The target was the ribonuclease P protein component from Bacillota, with the sequence: MLREERRLRSAEDFKKVYLEGRGVRGRFITLRFKRGRKEITRFGLAPARIIRSAVMRNRLKRRIREICRAYQDDVKHNYDIVINISSAAVNASYRELEKDFLYVMRRAGLLEIKSREQQ

The starting design was a 94-residue minibinder: QSFEEKLADFKIALAKLFAASKSGESTKDLRKAAKKAFDNWRDAALKKLVKDEAAKSSLDEDDFSALFGEIFDFEDALDEFEEKGGEELFELLQ

Here is the predicted structure of the unmutated complex.
């Protein structure tokens, strides 16, 4: 699971990202993000409230956290990121969620440019 | 204007918007009014949440992520009102 230090944990930090940050909308998720107050990039999750099942909301949070963990080293440092999870995500496969995550992260300019371009 | 009054104004603006949509009346001005009322409510709710967290120091991530999920739902529903109609807004008010 995503390490505790990579979790956005306070209402104030969530508020700042929501009010001051930039947004990028995907098919299943929407990113909001800003420069963070810590070097390590942190993720916060906010599933849509129209998803009435708490079990389903918690399942979606777990799946998105796992994707965050899998790509955390590919994401730029010094950001606070809030991920809104749309009700459209309820029936999405892991692969579809992963693709959408990478799509919005790339559009936000949050992915590190490492390999060939550095050479 | 108190937080409770801002919430009441937002609910009234949504009810007016929903009624106009069902009757086939113009919704342009009512959508603008609902968005303004939403913004007022949202800002007060966020201020209150941060204040409550500071006072209790024990708010769970689930407590404030629920508010941000709700804000996302209303914002999305208002932005897409012309295509989706008002039924999602009505459900969100329940």

The site combined an exposed helical face of the target (A11, F14, K15, Y18 and L19) with adjoining strands and a loop carrying A48, R49, I50 and R52. Basic target residues, including R25, R32, K61 and R65, lay around it. The binder's helix 2 rested on the helical face, its acid-rich helix 3 crossed the site, and helix 4 reached the loop. All structures and binding outcomes described here were computed, and none was measured.

The first variant changed D to F at position 43 and E to Y at position 70, and predicted affinity held. In helix 2, F43 settled against the target's L19, which the aspartate had only grazed. In helix 3, Y70 lay against the target's R49 much as the glutamate had. The larger, aromatic side chains brought no net benefit, and the starting design remained the running best.

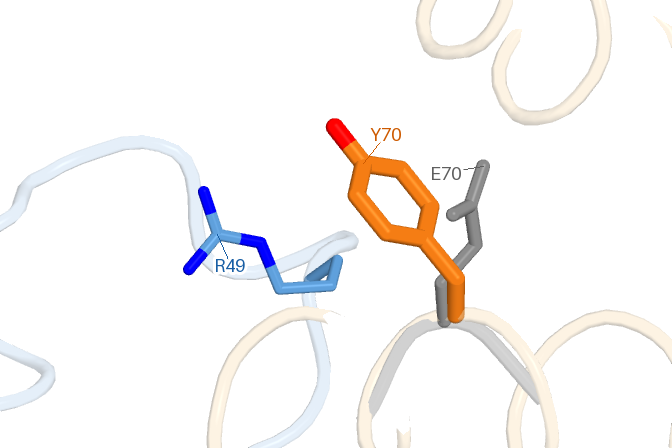
E to Y at position 70 beside the target's R49, with the old side chain in gray, the new one in orange and target residues in blue. Each close-up shows one of several predicted models, with close polar atoms joined by dashes; the text follows the consensus of the predictions, so the two can differ.

The predicted effect of E to D at position 75 was that binding became neither stronger nor weaker. In helix 3, E75 had made a hydrogen bond to the target's Y18 and a salt bridge to its R32. The shorter aspartate kept only the hydrogen bond, suggesting that the salt bridge was dispensable. The change was not kept.

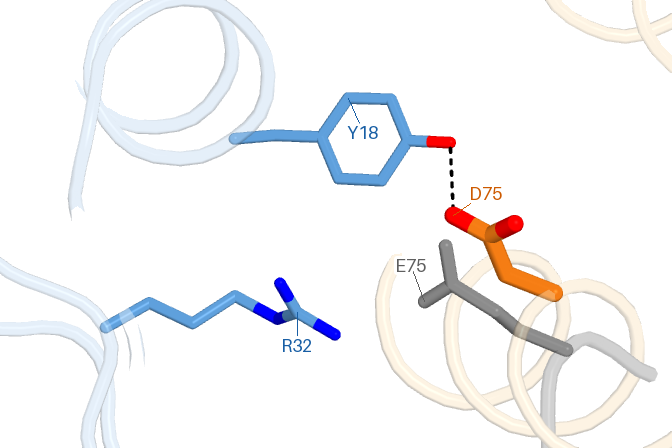
E to D at position 75, with the target's Y18 and R32.

When F to Y at position 68 and E to M at position 70 were made together, binding was expected to be poorer. F68, in helix 3, had packed against the target's F14, K15 and Y18. Tyrosine retained F14 and Y18 but met K15 through a hydrogen bond to its backbone, while M70 still lay against the target's R49. A hydroxyl in a largely nonpolar patch, or the loss of an acid near arginine, could have been responsible. Both changes were discarded.

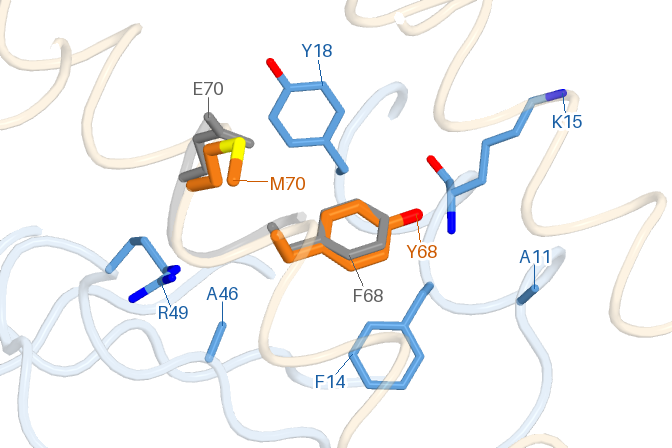
F to Y at position 68 and E to M at position 70, with the target's F14, K15, Y18 and R49.

With F to Y at position 64 and D to E at position 79, both in helix 3, the binder was expected to bind just as before. Y64 preserved the ring's packing against the target's R9, S10, A11 and F14 and added a hydrogen bond to the R9 backbone. E79 reached the target's R25, whereas aspartate had had no steady partner. Exposed polar contacts compete with water, which may explain why these gained nothing. Neither change was retained.

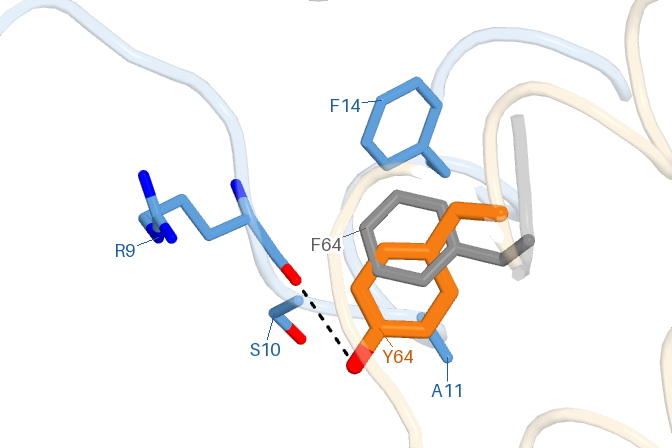
F to Y at position 64, with the target's R9, S10, A11 and F14.

In the variant with F to V at position 64, S to M at position 65 and E to Y at position 80, predicted binding was far weaker than in the running best. The binder could not be placed reliably, so its new contacts were unknown. Valine removed the ring that had covered the target's R9 to F14 patch, and methionine added bulk where serine had skimmed the target's L45, A46 and K61. E80 had made no lasting contact. No single change could be blamed, and all were dropped.

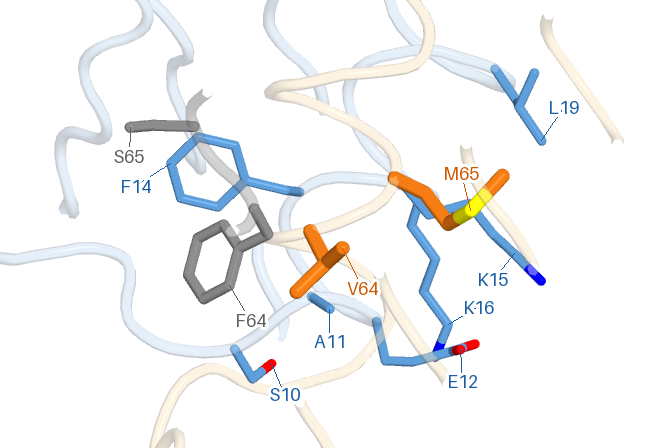
F to V at position 64 and S to M at position 65, laid onto the earlier design's pose near the target's A11, F14 and K15.

With E to L at position 53, the design ranked far below the running best in predicted binding. Its position on the target became uncertain. E53, in helix 2, had rested against the target's S10 and A11 and hydrogen-bonded to the A11 backbone. Backbone NH groups at the start of a helix lack partners within it, and a carboxylate satisfies them well. Leucine cannot, which probably explained the loss. The glutamate stayed.

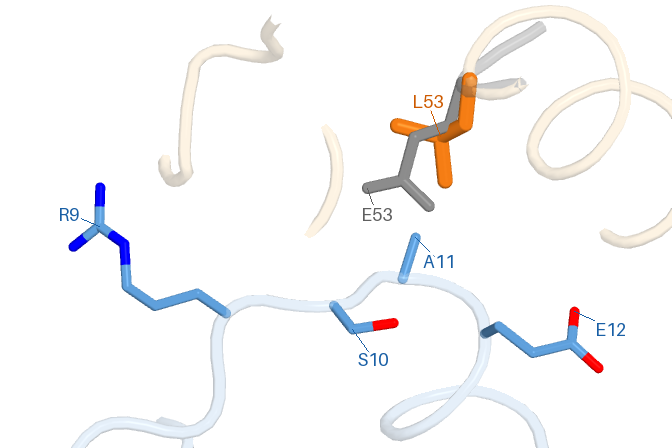
E to L at position 53, with the target's R9, S10, A11 and E12.

When E to K at position 75 and L to E at position 92 were put into the binder, predicted affinity fell. K75 lost both the hydrogen bond to the target's Y18 and the salt bridge to its R32, and brought positive charge to a basic surface. In helix 4, E92 hardly reached the target's I50, against which leucine had packed. Either change could have done the damage, and neither was kept.

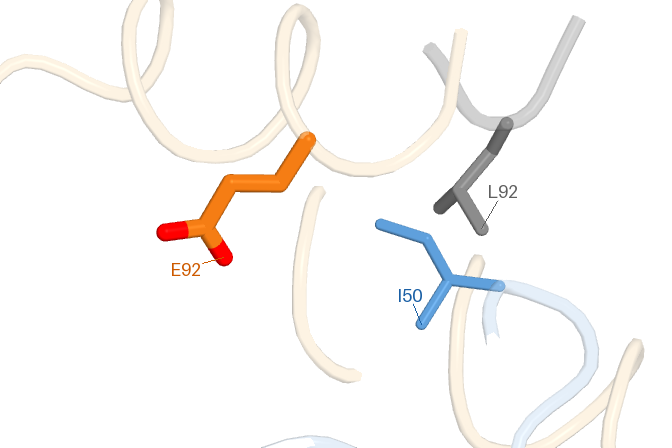
L to E at position 92 beside the target's I50, with the old binder laid onto the new pose.

The computed effect of E to D at position 91 was to leave binding about the same. This helix 4 residue hydrogen-bonded to the target's R52 through its own backbone, so shortening the side chain left the bond intact. The running best stood.

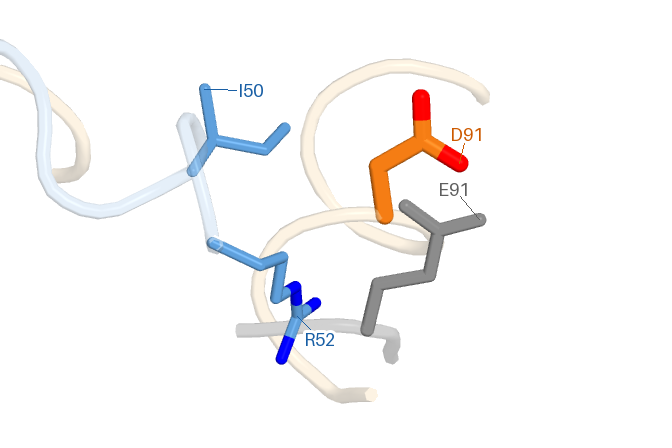
E to D at position 91, with the target's I50 and R52.

When F to A at position 68 and L to Q at position 92 were made, binding was expected to be comparable. Alanine gave up the target's K15 and Y18 but still touched F14, and its backbone hydrogen-bonded to the target's N84. The binder's L46 and L49 now also met F14, perhaps compensating for the missing ring. Q92 kept the packing on the target's I50 and added a hydrogen bond from its own backbone to R52. The pair was not carried forward.

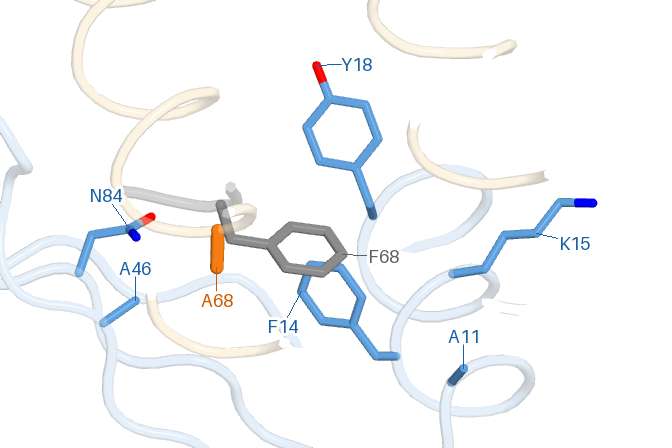
F to A at position 68, with the target's F14, K15, Y18 and N84.

With L to K at position 46 and E to Q at position 91, the binder was predicted to bind far less avidly. No dependable arrangement of the complex emerged. L46, in helix 2, had packed against the target's K15 and L19, so lysine would put a like charge beside K15 in place of a nonpolar contact. That seemed the likelier cause, since position 91 had bonded through its backbone, although it too lost an acid. Both changes were rejected.

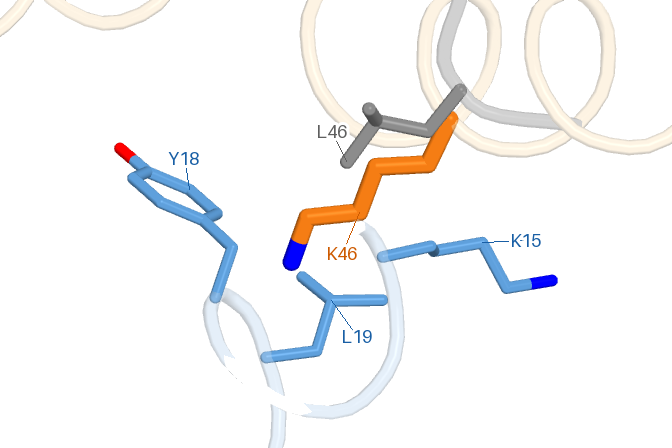
L to K at position 46, laid onto the earlier design's pose beside the target's K15, Y18 and L19.

In the variant with F to Y at position 72, the modelled association was stronger than in the running best. The phenylalanine in helix 3 had touched the target's A48 and N84; tyrosine left A48 and lay against Y18, R32, A46 and N84. The binder's L46 and E75 also packed against Y18, and its R42 gained a hydrogen bond there, while E75 lost its salt bridge to R32. A ring with a polar tip plausibly suited this mixed surface, although no hydrogen bond from the new hydroxyl was seen. This variant became the running best.

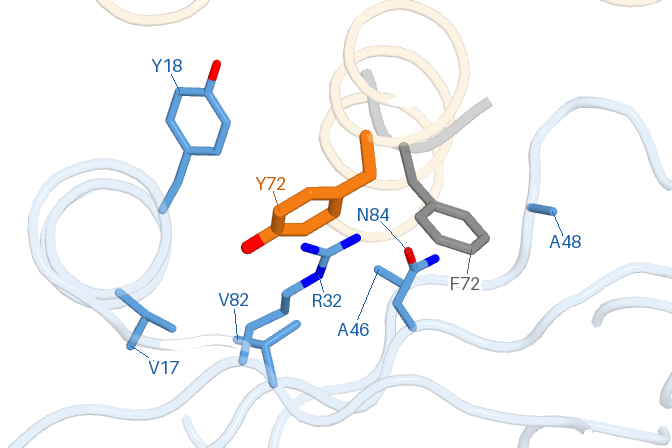
F to Y at position 72, with the target's Y18, R32, A46, A48 and N84.

With E to Q at position 75, the design was predicted to rank alongside the running best. Glutamine reproduced both the hydrogen bond and the packing with the target's Y18. Taken with the aspartate and lysine variants, this suggested that a hydrogen bond to Y18 mattered more here than negative charge. E75 was left in place.

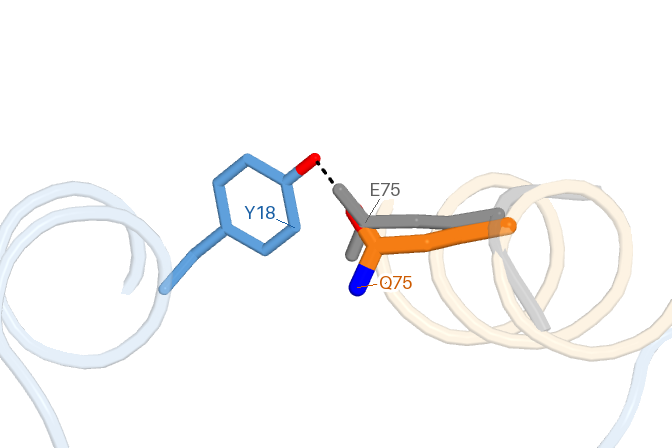
E to Q at position 75, with the target's Y18.

When R to V at position 42, E to S at position 53 and E to K at position 61 were introduced, predicted affinity fell sharply. V42, in helix 2, still touched the target's Y18 but could not hydrogen-bond to it. S53 lost the bond to the target's A11 backbone and scarcely reached that residue. K61, in the binder's helix 3, placed a positive charge near the target's R7. Each was a plausible liability, and all were discarded.

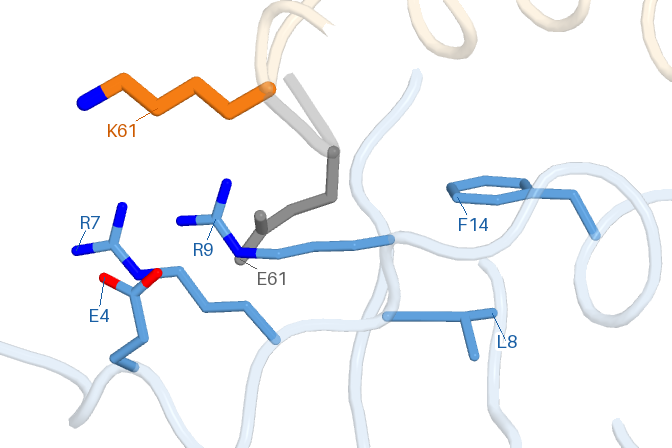
E to K at position 61, with the target's R7, L8 and R9.

The effect of R to M at position 42 alone was that predicted binding became much weaker. Arginine had both packed against the target's Y18 and hydrogen-bonded to it, whereas methionine did neither and only brushed L19. The binder's L46 also slipped from Y18 to L19. A long nonpolar side chain apparently could not replace the guanidinium group in holding helix 2 against the tyrosine, and R42 was retained.

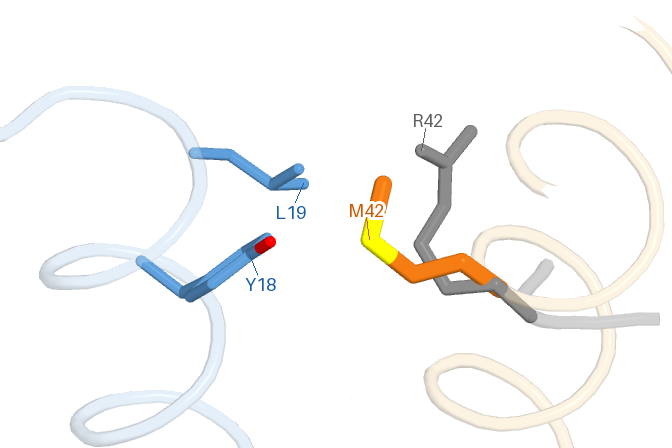
R to M at position 42, with the target's Y18 and L19.

When L to Q at position 92 was paired with Q to E at position 94, binding was expected to be poorer. Q92 again lay against the target's I50 and bonded through its backbone to R52, while the terminal E94 lost glutamine's faint contact with R52. Farther away, the binder's Y72 lost the target's Y18 and R32. Since Q92 had been tolerated in an earlier combination, the local contacts did not readily explain the result. Neither change was kept.

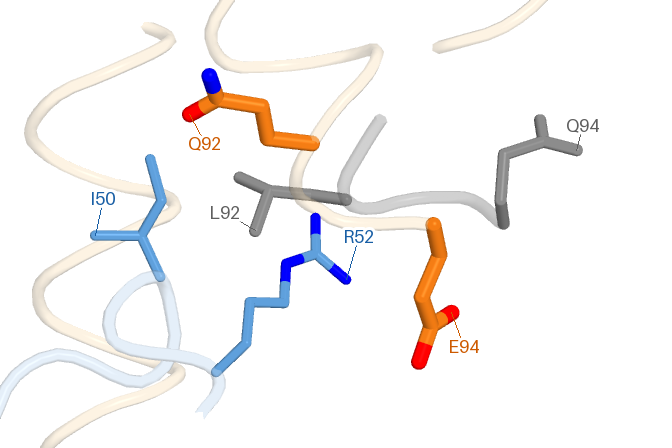
L to Q at position 92 and Q to E at position 94 near the target's I50 and R52, with the old binder laid onto the new pose.

With L to I at position 49, D to M at position 79 and E to W at position 88, the binder was expected to bind more avidly. In helix 2, I49 packed against the target's A11 as leucine had. Position 79 still had no steady partner, and W88, in helix 4, only grazed the target's I50, like the glutamate before it. The contacts therefore left the gain unexplained. All three changes entered the running best.

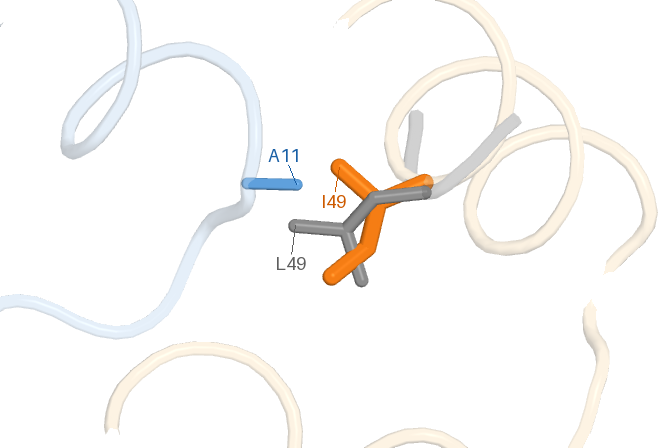
L to I at position 49, with the target's A11.

In the variant with F to I at position 64 and S to Q at position 65, predicted binding was stronger than in the running best. Isoleucine kept the nonpolar contacts with the target's A11 and F14 but withdrew from R9 and S10, and the binder's E61 gained a salt bridge to R9. Serine had hydrogen-bonded to the target's L45 backbone; the longer glutamine packed against L45 and hydrogen-bonded to the target's K61. The smaller residue at 64 may have freed R9 while glutamine extended the polar contacts, but their contributions could not be separated. Both were kept.

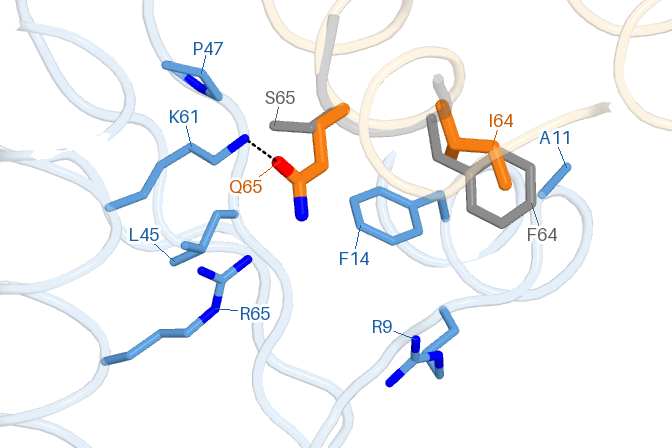
F to I at position 64 and S to Q at position 65, with the target's R9, A11, F14, L45 and K61.

That variant was the best overall, with a confidently modelled interface and predicted binding far better than at the start. It carried I49, I64, Q65, Y72, M79 and W88 in the sequence: QSFEEKLADFKIALAKLFAASKSGESTKDLRKAAKKAFDNWRDAALKKIVKDEAAKSSLDEDDIQALFGEIYDFEDALMEFEEKGGEWLFELLQ

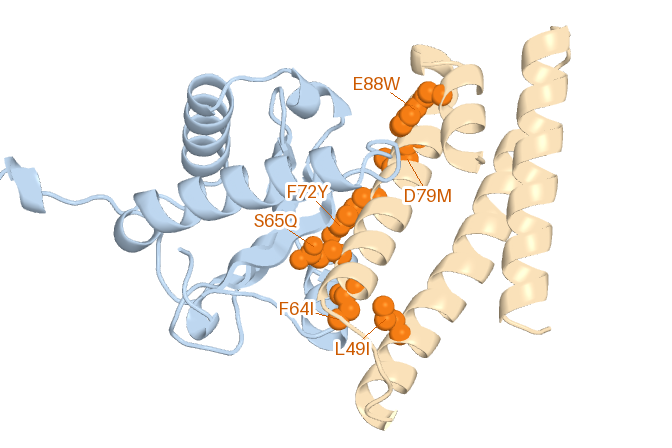
The final complex, with the target in pale blue, the binder in pale orange and the side chains that differ from the start as orange spheres.

The predictions favored a binder that surrounded the target's Y18 and capped the helix beginning near its A11. Single changes gave the clearest evidence, supporting arginine at binder position 42, glutamate at 53 and tyrosine at 72. Position 75 accepted E, D or Q, each able to hydrogen-bond to Y18. Combined changes supported, less directly, nonpolar residues at 46, 49 and 64 against the target's helical face, glutamine at 65, and a side chain at 92 that packed on the target's I50. F68 contributed packing, but its ring was not indispensable.

Around this core, the final model paired the binder's E61, D62, E70, D76 and E80 with the target's arginines and K61, although adding a peripheral salt bridge did not reliably help. The predictions argued against nonpolar replacements for the binder's R42 or E53. They also cautioned against lysine at 46, 61 or 75, each of which faced this basic target in a variant expected to bind more weakly.